Substitutions in an antibody Fv against a plasmid stabilization system protein

The target is a plasmid stabilization system protein from Planctomycetota: MKIHIKKSARKELMKLPDNILIKTFKTILSLSDNPYPGGFDKVEGKDNQLRLWIDKNYRILYGINSNKDRLDIVAIRHKSEKIYK

The starting Fv, with heavy (H:) and light (L:) chains each numbered sequentially: VH: EVQLLESGGGLVQPGGSLRLSCAASGFTFMAYHMTWVRQAPGKGLEWVSSIDLFGESTYYADSVKGRFTISRDNSKNTLYLQMNSLRAEDTAVYYCAKATGHGKRSRVFGLWGRGTLVTVSS VL: DIQMTQSPSSLSASVGDRVTITCRASQSISSYLNWYQQKPGKAPKLLIYAASSLQSGVPSRFSGSGSGTDFTLTISSLQPEDFATYYCQQSYSYPPTFGQGTKLEIK

Here is the predicted structure of the unmutated complex.
């Protein structure tokens, strides 16, 4: 799948600790091959929005376009941050 | 094996152009800021240009601004340097380098390629 | 731009010697000072970052110290493989700048 990282998610990525950033990019690459790994979850009330833990303290929010040829990275947030968006 | 491999150097006349490539392997290329550093024969190291992991922010030494363009293709794990309007003083070995992190660490160069020689004029 | 001045420009030493190389910045760079080793015909190799932090895989005989404007690289017991040129480099701001180098030769 092609990888698209939303502009707001790019800003969030640049604020991550270095070790978390690298784990996040490894996860993004893995999701582009298999978007439904063990431990993935559906975001309630959001169509085609999924989430997965990065380490035990961060979550990645992602989705798949209607043609199923593009992985969209929506957000990366610490577990203590508000996640209603 | 983790490595960076530069190519595209050669002999070119003043006013000419070259495009350098740097192929990355063995690490997650899209996670790192990338840099070009050059070394004239028998001289010290000179920073040339840097690019962030998304290709959004680019930085240039004053000596190359307006003539050189840094770019990257994260899908091909490749860094580029387009060099236009070349001058004799651009003669150097050009290294690509991987930053160690973000912020201040985007200017710390943890992994270097073997370099490619650019010779301008004879 | 921040100028980096190394001294000495060249140095002759024997295996087993303690070697000290200095680097001065034209303004304070806090601890954002890095050291590289370069052997003839080879790319530079990062030794020390953040003034005193040893890069992975670098022998413990290498150490760095200093903050502000004055910095030191020390090799506690020189080995045959340490004959090279050494560069300091500030990572405080753009443009990142290097010292002119210190060539360390066998005596």
């Amino acid at each position: 799948m092609k990888i698209h990282i939303k502009k707001s998610a790019r800003k969030e990525l640049m604020k991550l600790p270095d070790n978390i950033l690298i784990k996040t990019f490894k996860t993004i690459l893995s999701l582009s091959d298999n978007p439904y790994p063990g431990g993935f979850d559906k975001v309630e009330g959001k169509d085609n929005q999924l989430r997965l833990w990065i380490d035990k303290n961060y979550r990645i929010l992602y989705g798949i376009n209607s043609n199923k040829d593009r992985l969209d990275i929506v957000a990366i947030r610490h577990k203590s941050e508000k996640i209603y968006k | 094996e983790v490595q960076l491999l530069e190519s595209g150097g050669g002999l070119v006349q003043p006013g000419g152009s070259l495009r350098l490539s740097c192929a990355a392997s063995g690490f997650t290329f899209m996670a790192y800021h990338m840099t070009w550093v050059r070394q004239a024969p028998g001289k010290g190291l000179e920073w040339v240009s840097s690019i962030d992991l998304f290709g959004e922010s680019t930085y240039y030494a004053d000596s190359v601004k307006g003539r050189f363009t840094i770019s990257r293709d994260n899908s091909k794990n490749t860094l580029y340097l387009q060099m236009n309007s070349l001058r004799a003083e651009d003669t150097a070995v050009y290294y690509c380098a991987k930053a160690t992190g973000h912020g201040k660490r985007s200017r710390v160069f943890g992994l270097w390629g073997r370099g490619t020689l650019v010779t301008v004029s004879s | 731009d921040i100028q980096m001045t190394q001294s000495p420009s060249s140095l002759s030493a024997s295996v087993g010697d303690r070697v000290t190389i200095t680097c001065r910045a034209s303004q304070s760079i806090s601890s954002y000072l890095n050291w590289y080793q370069q052997k003839p015909g080879k790319a530079p190799k990062l030794l020390i970052y953040a003034a005193s932090s040893l890069q992975s895989g670098v022998p413990s005989r290498f150490s760095g110290s200093g903050s502000g404007t004055d910095f030191t690289l020390t090799i506690s017991s020189l080995q045959p493989e340490d004959f090279a040129t050494y560069y300091c480099q500030q990572s405080y701001s753009y443009p990142p700048t290097f010292g002119q180098g210190t060539k360390l030769e066998i005596k």

All structures and effects on binding here are computed predictions, not measurements.

1. H:F54L is far inferior to the starting design by the score. In CDR-H2, H:F54 rests against target R10, L13, M14 and F25, a largely hydrophobic patch of helix surface. Leucine is also nonpolar but probably covers too little of it, and the mutant has no reliable pose. The starting design remains the reference.

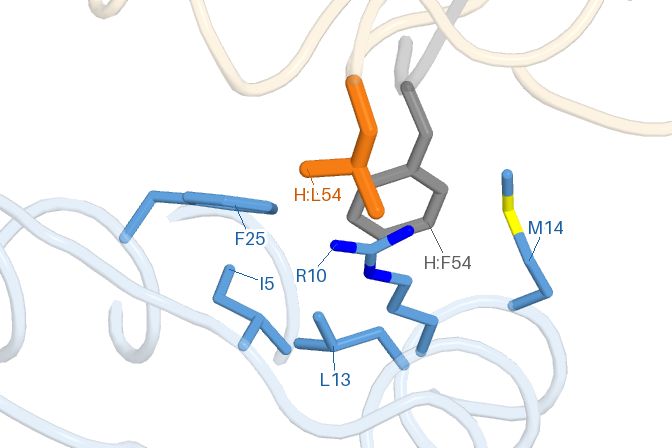
H:F54L near target R10, L13, M14 and F25, with the old side chain gray, the new one orange and target residues blue. Dashes in these pictures mark polar contacts in a single prediction; the discussion ignores those that don't recur across predictions.

2. With H:A31N, predicted affinity is much lower. The methyl group of H:A31, in CDR-H1, lies against target F25. A larger, polar amide may fit poorly beside that ring, although the mutant's placement is too uncertain to show this.

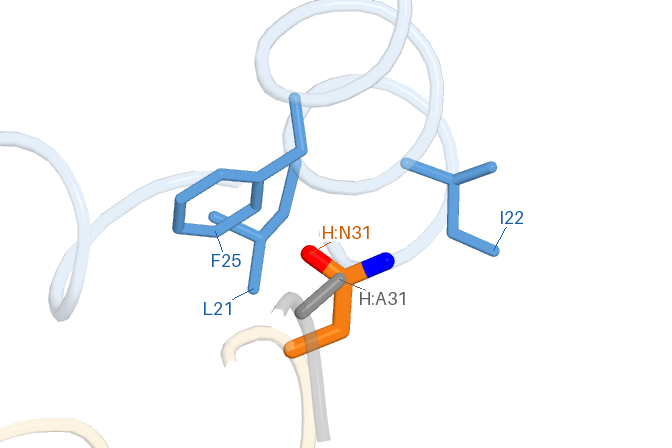
H:A31N with target L21, I22 and F25.

3. H:Y32D+H:F54Y also scores far below the reference. Aspartate puts a charge where the CDR-H1 tyrosine touches target I22, while the new tyrosine brings a hydroxyl to the patch under H:F54. Either could be costly, and no dependable pose emerges to help separate them.

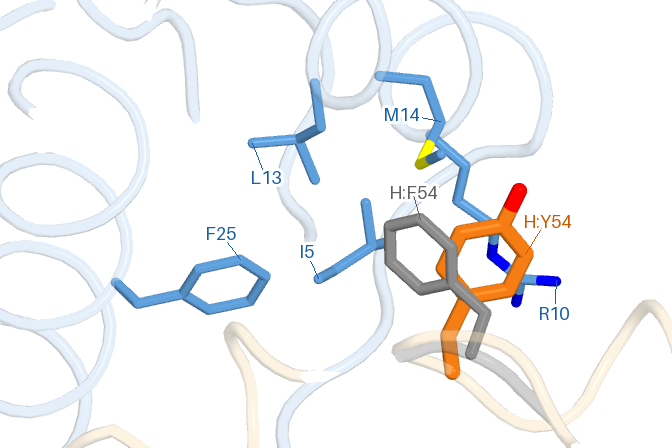
H:F54Y with target R10, L13, M14 and F25.

4. H:F54I lowers predicted affinity sharply. Like leucine, isoleucine yields no convincing complex. Hydrophobicity alone seems insufficient here, and the broad, flat ring is probably what allows one residue to span target R10, L13, M14 and F25.

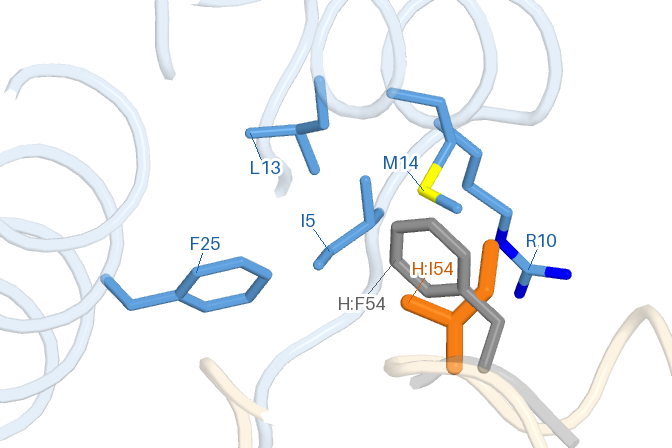
H:F54I with target R10, L13, M14 and F25.

5. H:H102F is inferior by the score. The CDR-H3 histidine touches target M14 and L21, which might seem to suit phenylalanine. However, acidic D18 is also close, and a ring without hydrogen-bond donors may serve that mixed surface poorly. The pose is uncertain, so the new contacts are unknown.

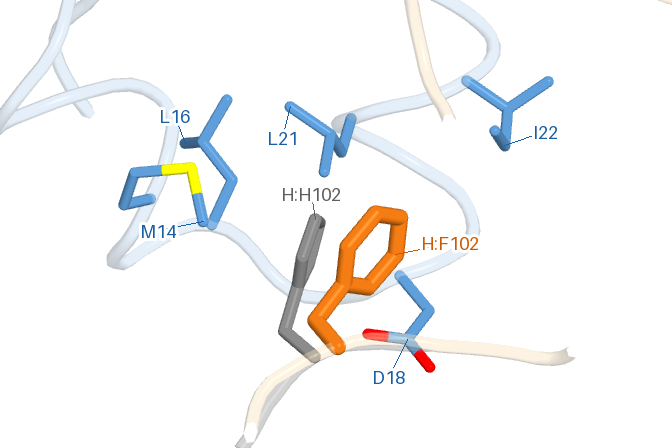
H:H102F with target M14, L16, D18 and L21.

6. H:T28I has higher predicted affinity and becomes the reference. The CDR-H1 threonine touches only target F25, whereas isoleucine reaches K26 and L29 farther along that helix. Trading a hydroxyl for more hydrocarbon plausibly suits both the leucine and the aliphatic stem of the lysine. Elsewhere, H:E56 gains packing against target R10, and H:H102 against target D18.

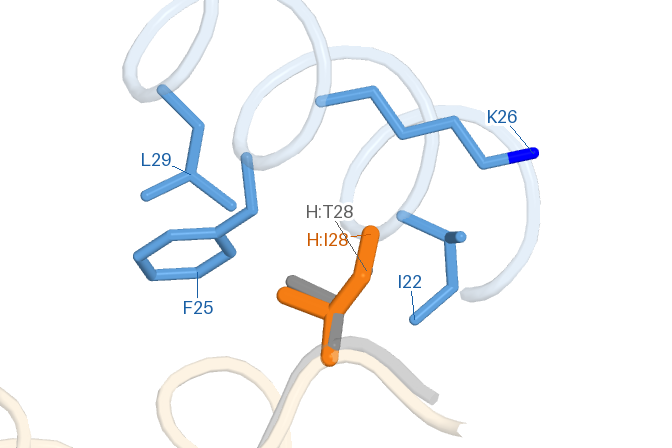
H:T28I with target F25, K26 and L29.

7. H:L53M leaves predicted affinity essentially unchanged. Methionine meets target M14 and F25 just as the CDR-H2 leucine does, suggesting that this spot accepts different nonpolar shapes of similar size. The reference keeps leucine.

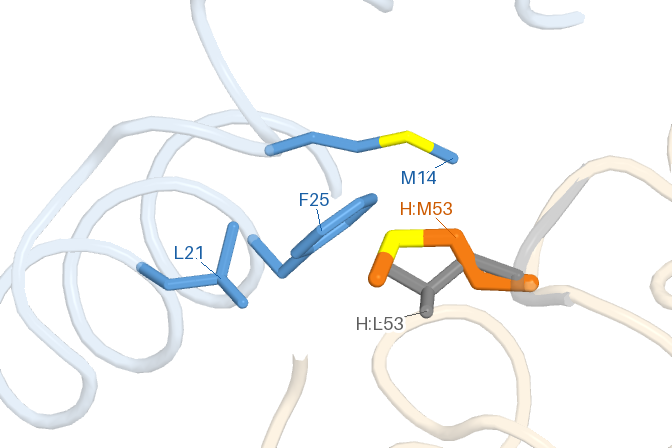
H:L53M with target M14, L21 and F25.

8. For H:L53S, predicted affinity is lower. Serine makes no lasting contact with the target, so the packing against M14 and F25 disappears. Together with the methionine result, this suggests that H:53 needs enough nonpolar bulk to reach those two residues.

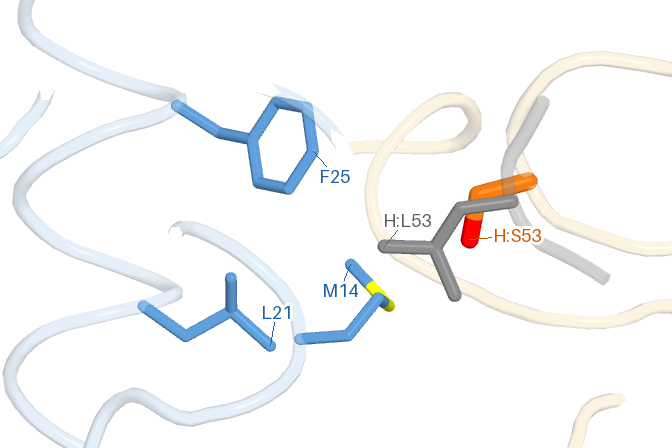
H:L53S with target M14, L21 and F25.

9. H:H102K is superior by the score and is carried forward. In the reference, histidine packs against target M14, D18 and L21 and hydrogen-bonds to D18 and the backbone of M14 and L16. Lysine retains the M14 and L21 packing and the L16 bond, and forms a salt bridge with D18. A hydrocarbon stem with a charged tip appears to match this mixed site, where phenylalanine offers only the nonpolar part. Meanwhile, H:M30 picks up target I3 and H:F54 loses target F25.

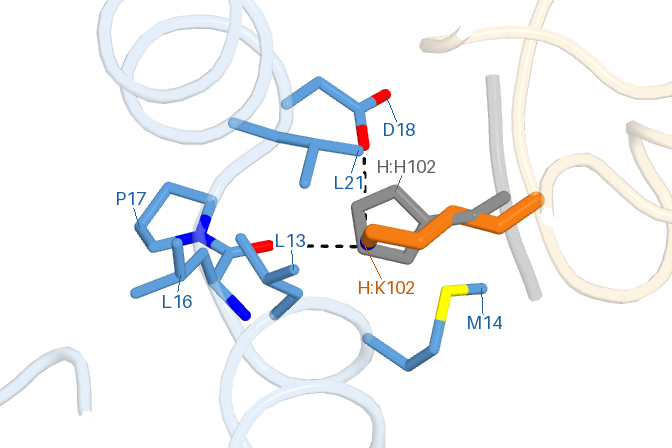
H:H102K with target M14, L16, D18 and L21.

10. H:Y32Q comes out inferior to the reference. Tyrosine sits against target I22, but glutamine only grazes it. A flexible amide is probably a poorer cover for isoleucine than an aromatic face.

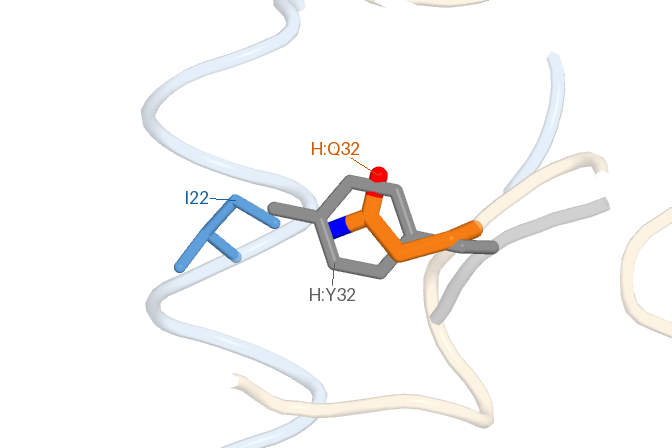
H:Y32Q beside target I22.

11. Predicted affinity is far lower for H:F54L+H:K102N. Of the phenylalanine's partners, target R10, L13 and M14, leucine retains only R10. Asparagine hydrogen-bonds to the backbone of target L13 but gives up the lysine's packing, L16 bond and D18 salt bridge. New contacts from H:H33 and H:D52 to target M14 do not compensate. H:F54L is already damaging alone, so the asparagine's share is unknown.

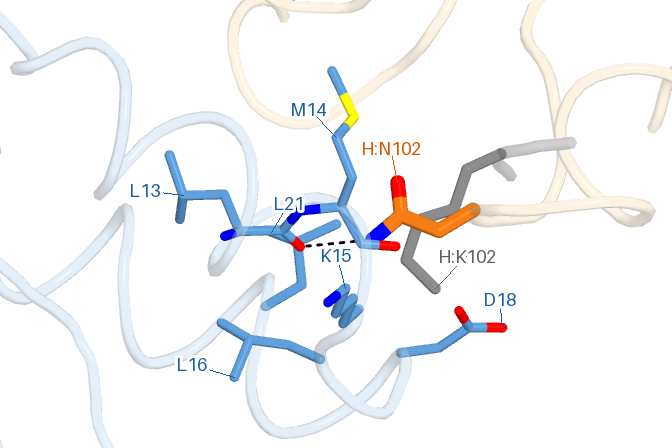
H:K102N with target L13, M14, L16, D18 and L21.

12. H:Y32F scores about level with the reference, which stays as it is. Phenylalanine contacts target I22 just as tyrosine does. The ring therefore seems to do the work, with little contribution from the hydroxyl.

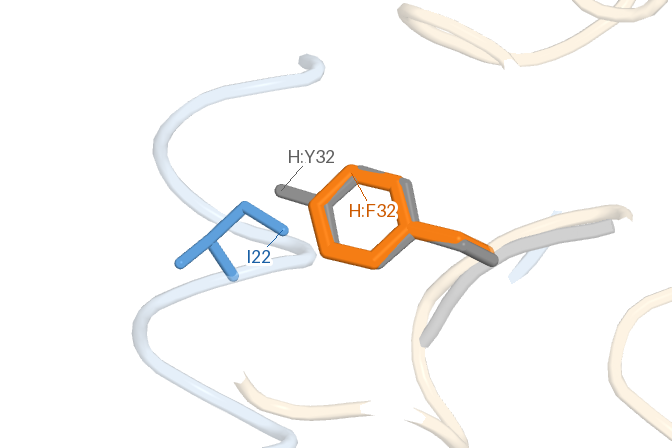
H:Y32F beside target I22.

13. H:I28L+H:E56K gives lower predicted affinity. In this reference, isoleucine touches target F25, K26 and L29, and leucine misses L29. In CDR-H2, lysine still packs against target R10 but replaces the glutamate's salt bridge with two neighboring positive charges. H:M30 also loses target I3. Both repulsion and reduced packing are plausible causes, and neither substitution is tested alone.

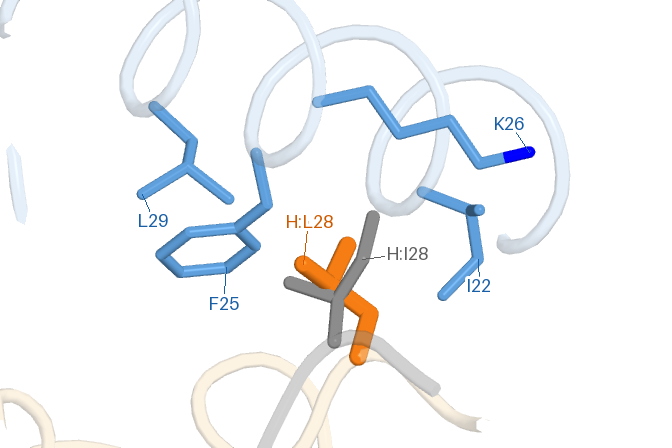
H:I28L with target F25, K26 and L29.

14. H:H33D+H:R105K is superior by the score, and both substitutions enter the reference. The CDR-H1 histidine only brushes target M14, and aspartate has no consistent target contact. In CDR-H3, lysine keeps the salt bridge that arginine makes with target D18. These contacts do not explain the gain, and neither substitution can be credited individually.

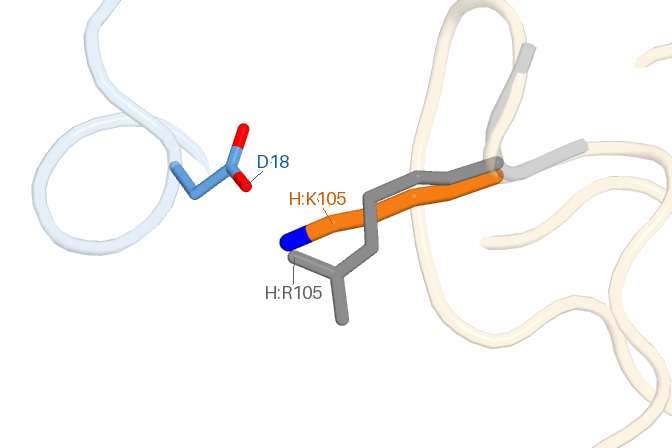
H:R105K beside target D18.

15. With H:I28T+H:L53P, predicted affinity falls a long way. Threonine keeps target F25 but loses K26 and L29, undoing the earlier extension. Proline lacks the leucine's contacts with target M14 and F25 and may also distort CDR-H2. H:F54 gains target I5 and F25, but this does not offset the combined changes.

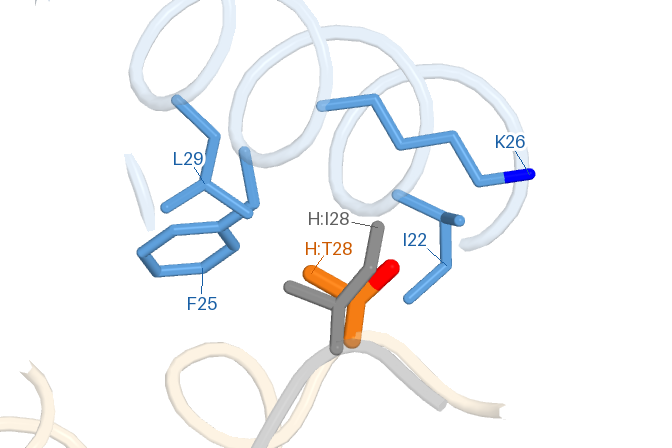
H:I28T with target F25, K26 and L29.

16. H:I28R is far inferior by the score. A long, positively charged side chain replaces the isoleucine lying against target F25, K26 and L29. It may be repelled by K26 and fit the nonpolar neighbors badly, though there is no trustworthy pose to confirm either idea.

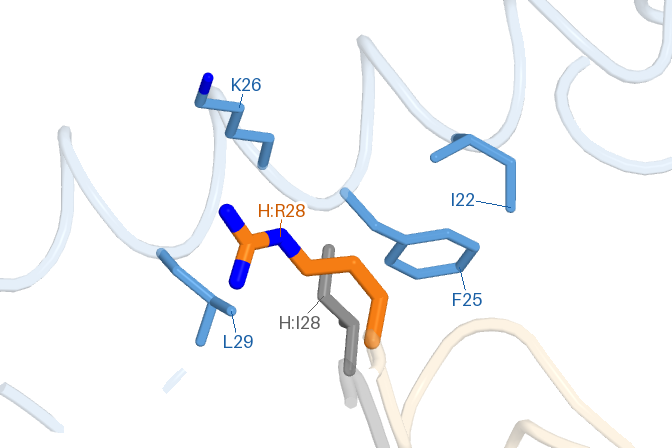
H:I28R with target F25, K26 and L29.

17. H:Y32T has lower predicted affinity than the reference. The tyrosine's contact with target I22 is lost, and threonine finds no stable replacement, probably because it is too short. This agrees with the glutamine and phenylalanine mutants in pointing to a preference for a ring.

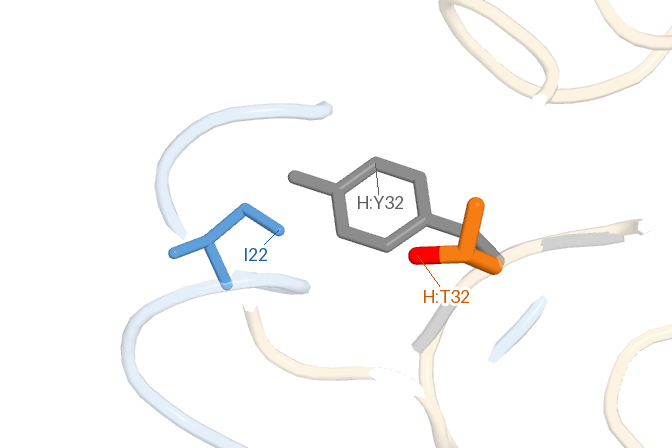
H:Y32T beside target I22.

The best design overall is mutant 14, which carries H:T28I+H:H33D+H:H102K+H:R105K. It has a confidently modelled interface and much higher predicted affinity than the starting design.

Its sequence is: VH: EVQLLESGGGLVQPGGSLRLSCAASGFIFMAYDMTWVRQAPGKGLEWVSSIDLFGESTYYADSVKGRFTISRDNSKNTLYLQMNSLRAEDTAVYYCAKATGKGKKSRVFGLWGRGTLVTVSS VL: DIQMTQSPSSLSASVGDRVTITCRASQSISSYLNWYQQKPGKAPKLLIYAASSLQSGVPSRFSGSGSGTDFTLTISSLQPEDFATYYCQQSYSYPPTFGQGTKLEIK

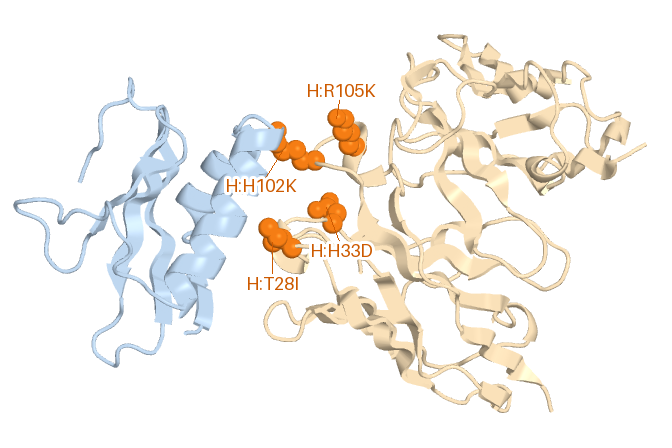
The whole final complex, with the target pale blue, the binder pale orange and side chains that differ from the start as orange spheres.

For this target, the predictions favor nonpolar coverage of the helical surface around M14 and F25, with complementary charges at its edges, all supplied by the heavy chain. That means phenylalanine at H:54 over target R10, L13 and M14, leucine or methionine at H:53 against M14 and F25, and tyrosine or phenylalanine at H:32 on I22. Isoleucine at H:28 covers target F25, K26 and L29, alanine at H:31 sits against F25, and H:M30, never varied here, reaches I3, F25 and L29.

Among the charges, lysine is preferred at H:102, where it combines packing, backbone hydrogen bonds and a salt bridge to target D18. H:K105 also pairs with D18, although its benefit is seen only together with H:D33, and H:E56 pairs with target R10.

The predictions argue against leucine or isoleucine at H:54, phenylalanine at H:102, arginine at H:28, and polar replacements like those tried at H:31, H:32 and H:53. Lysine at H:56 and proline at H:53 also look unfavorable, but that evidence comes only from double mutants.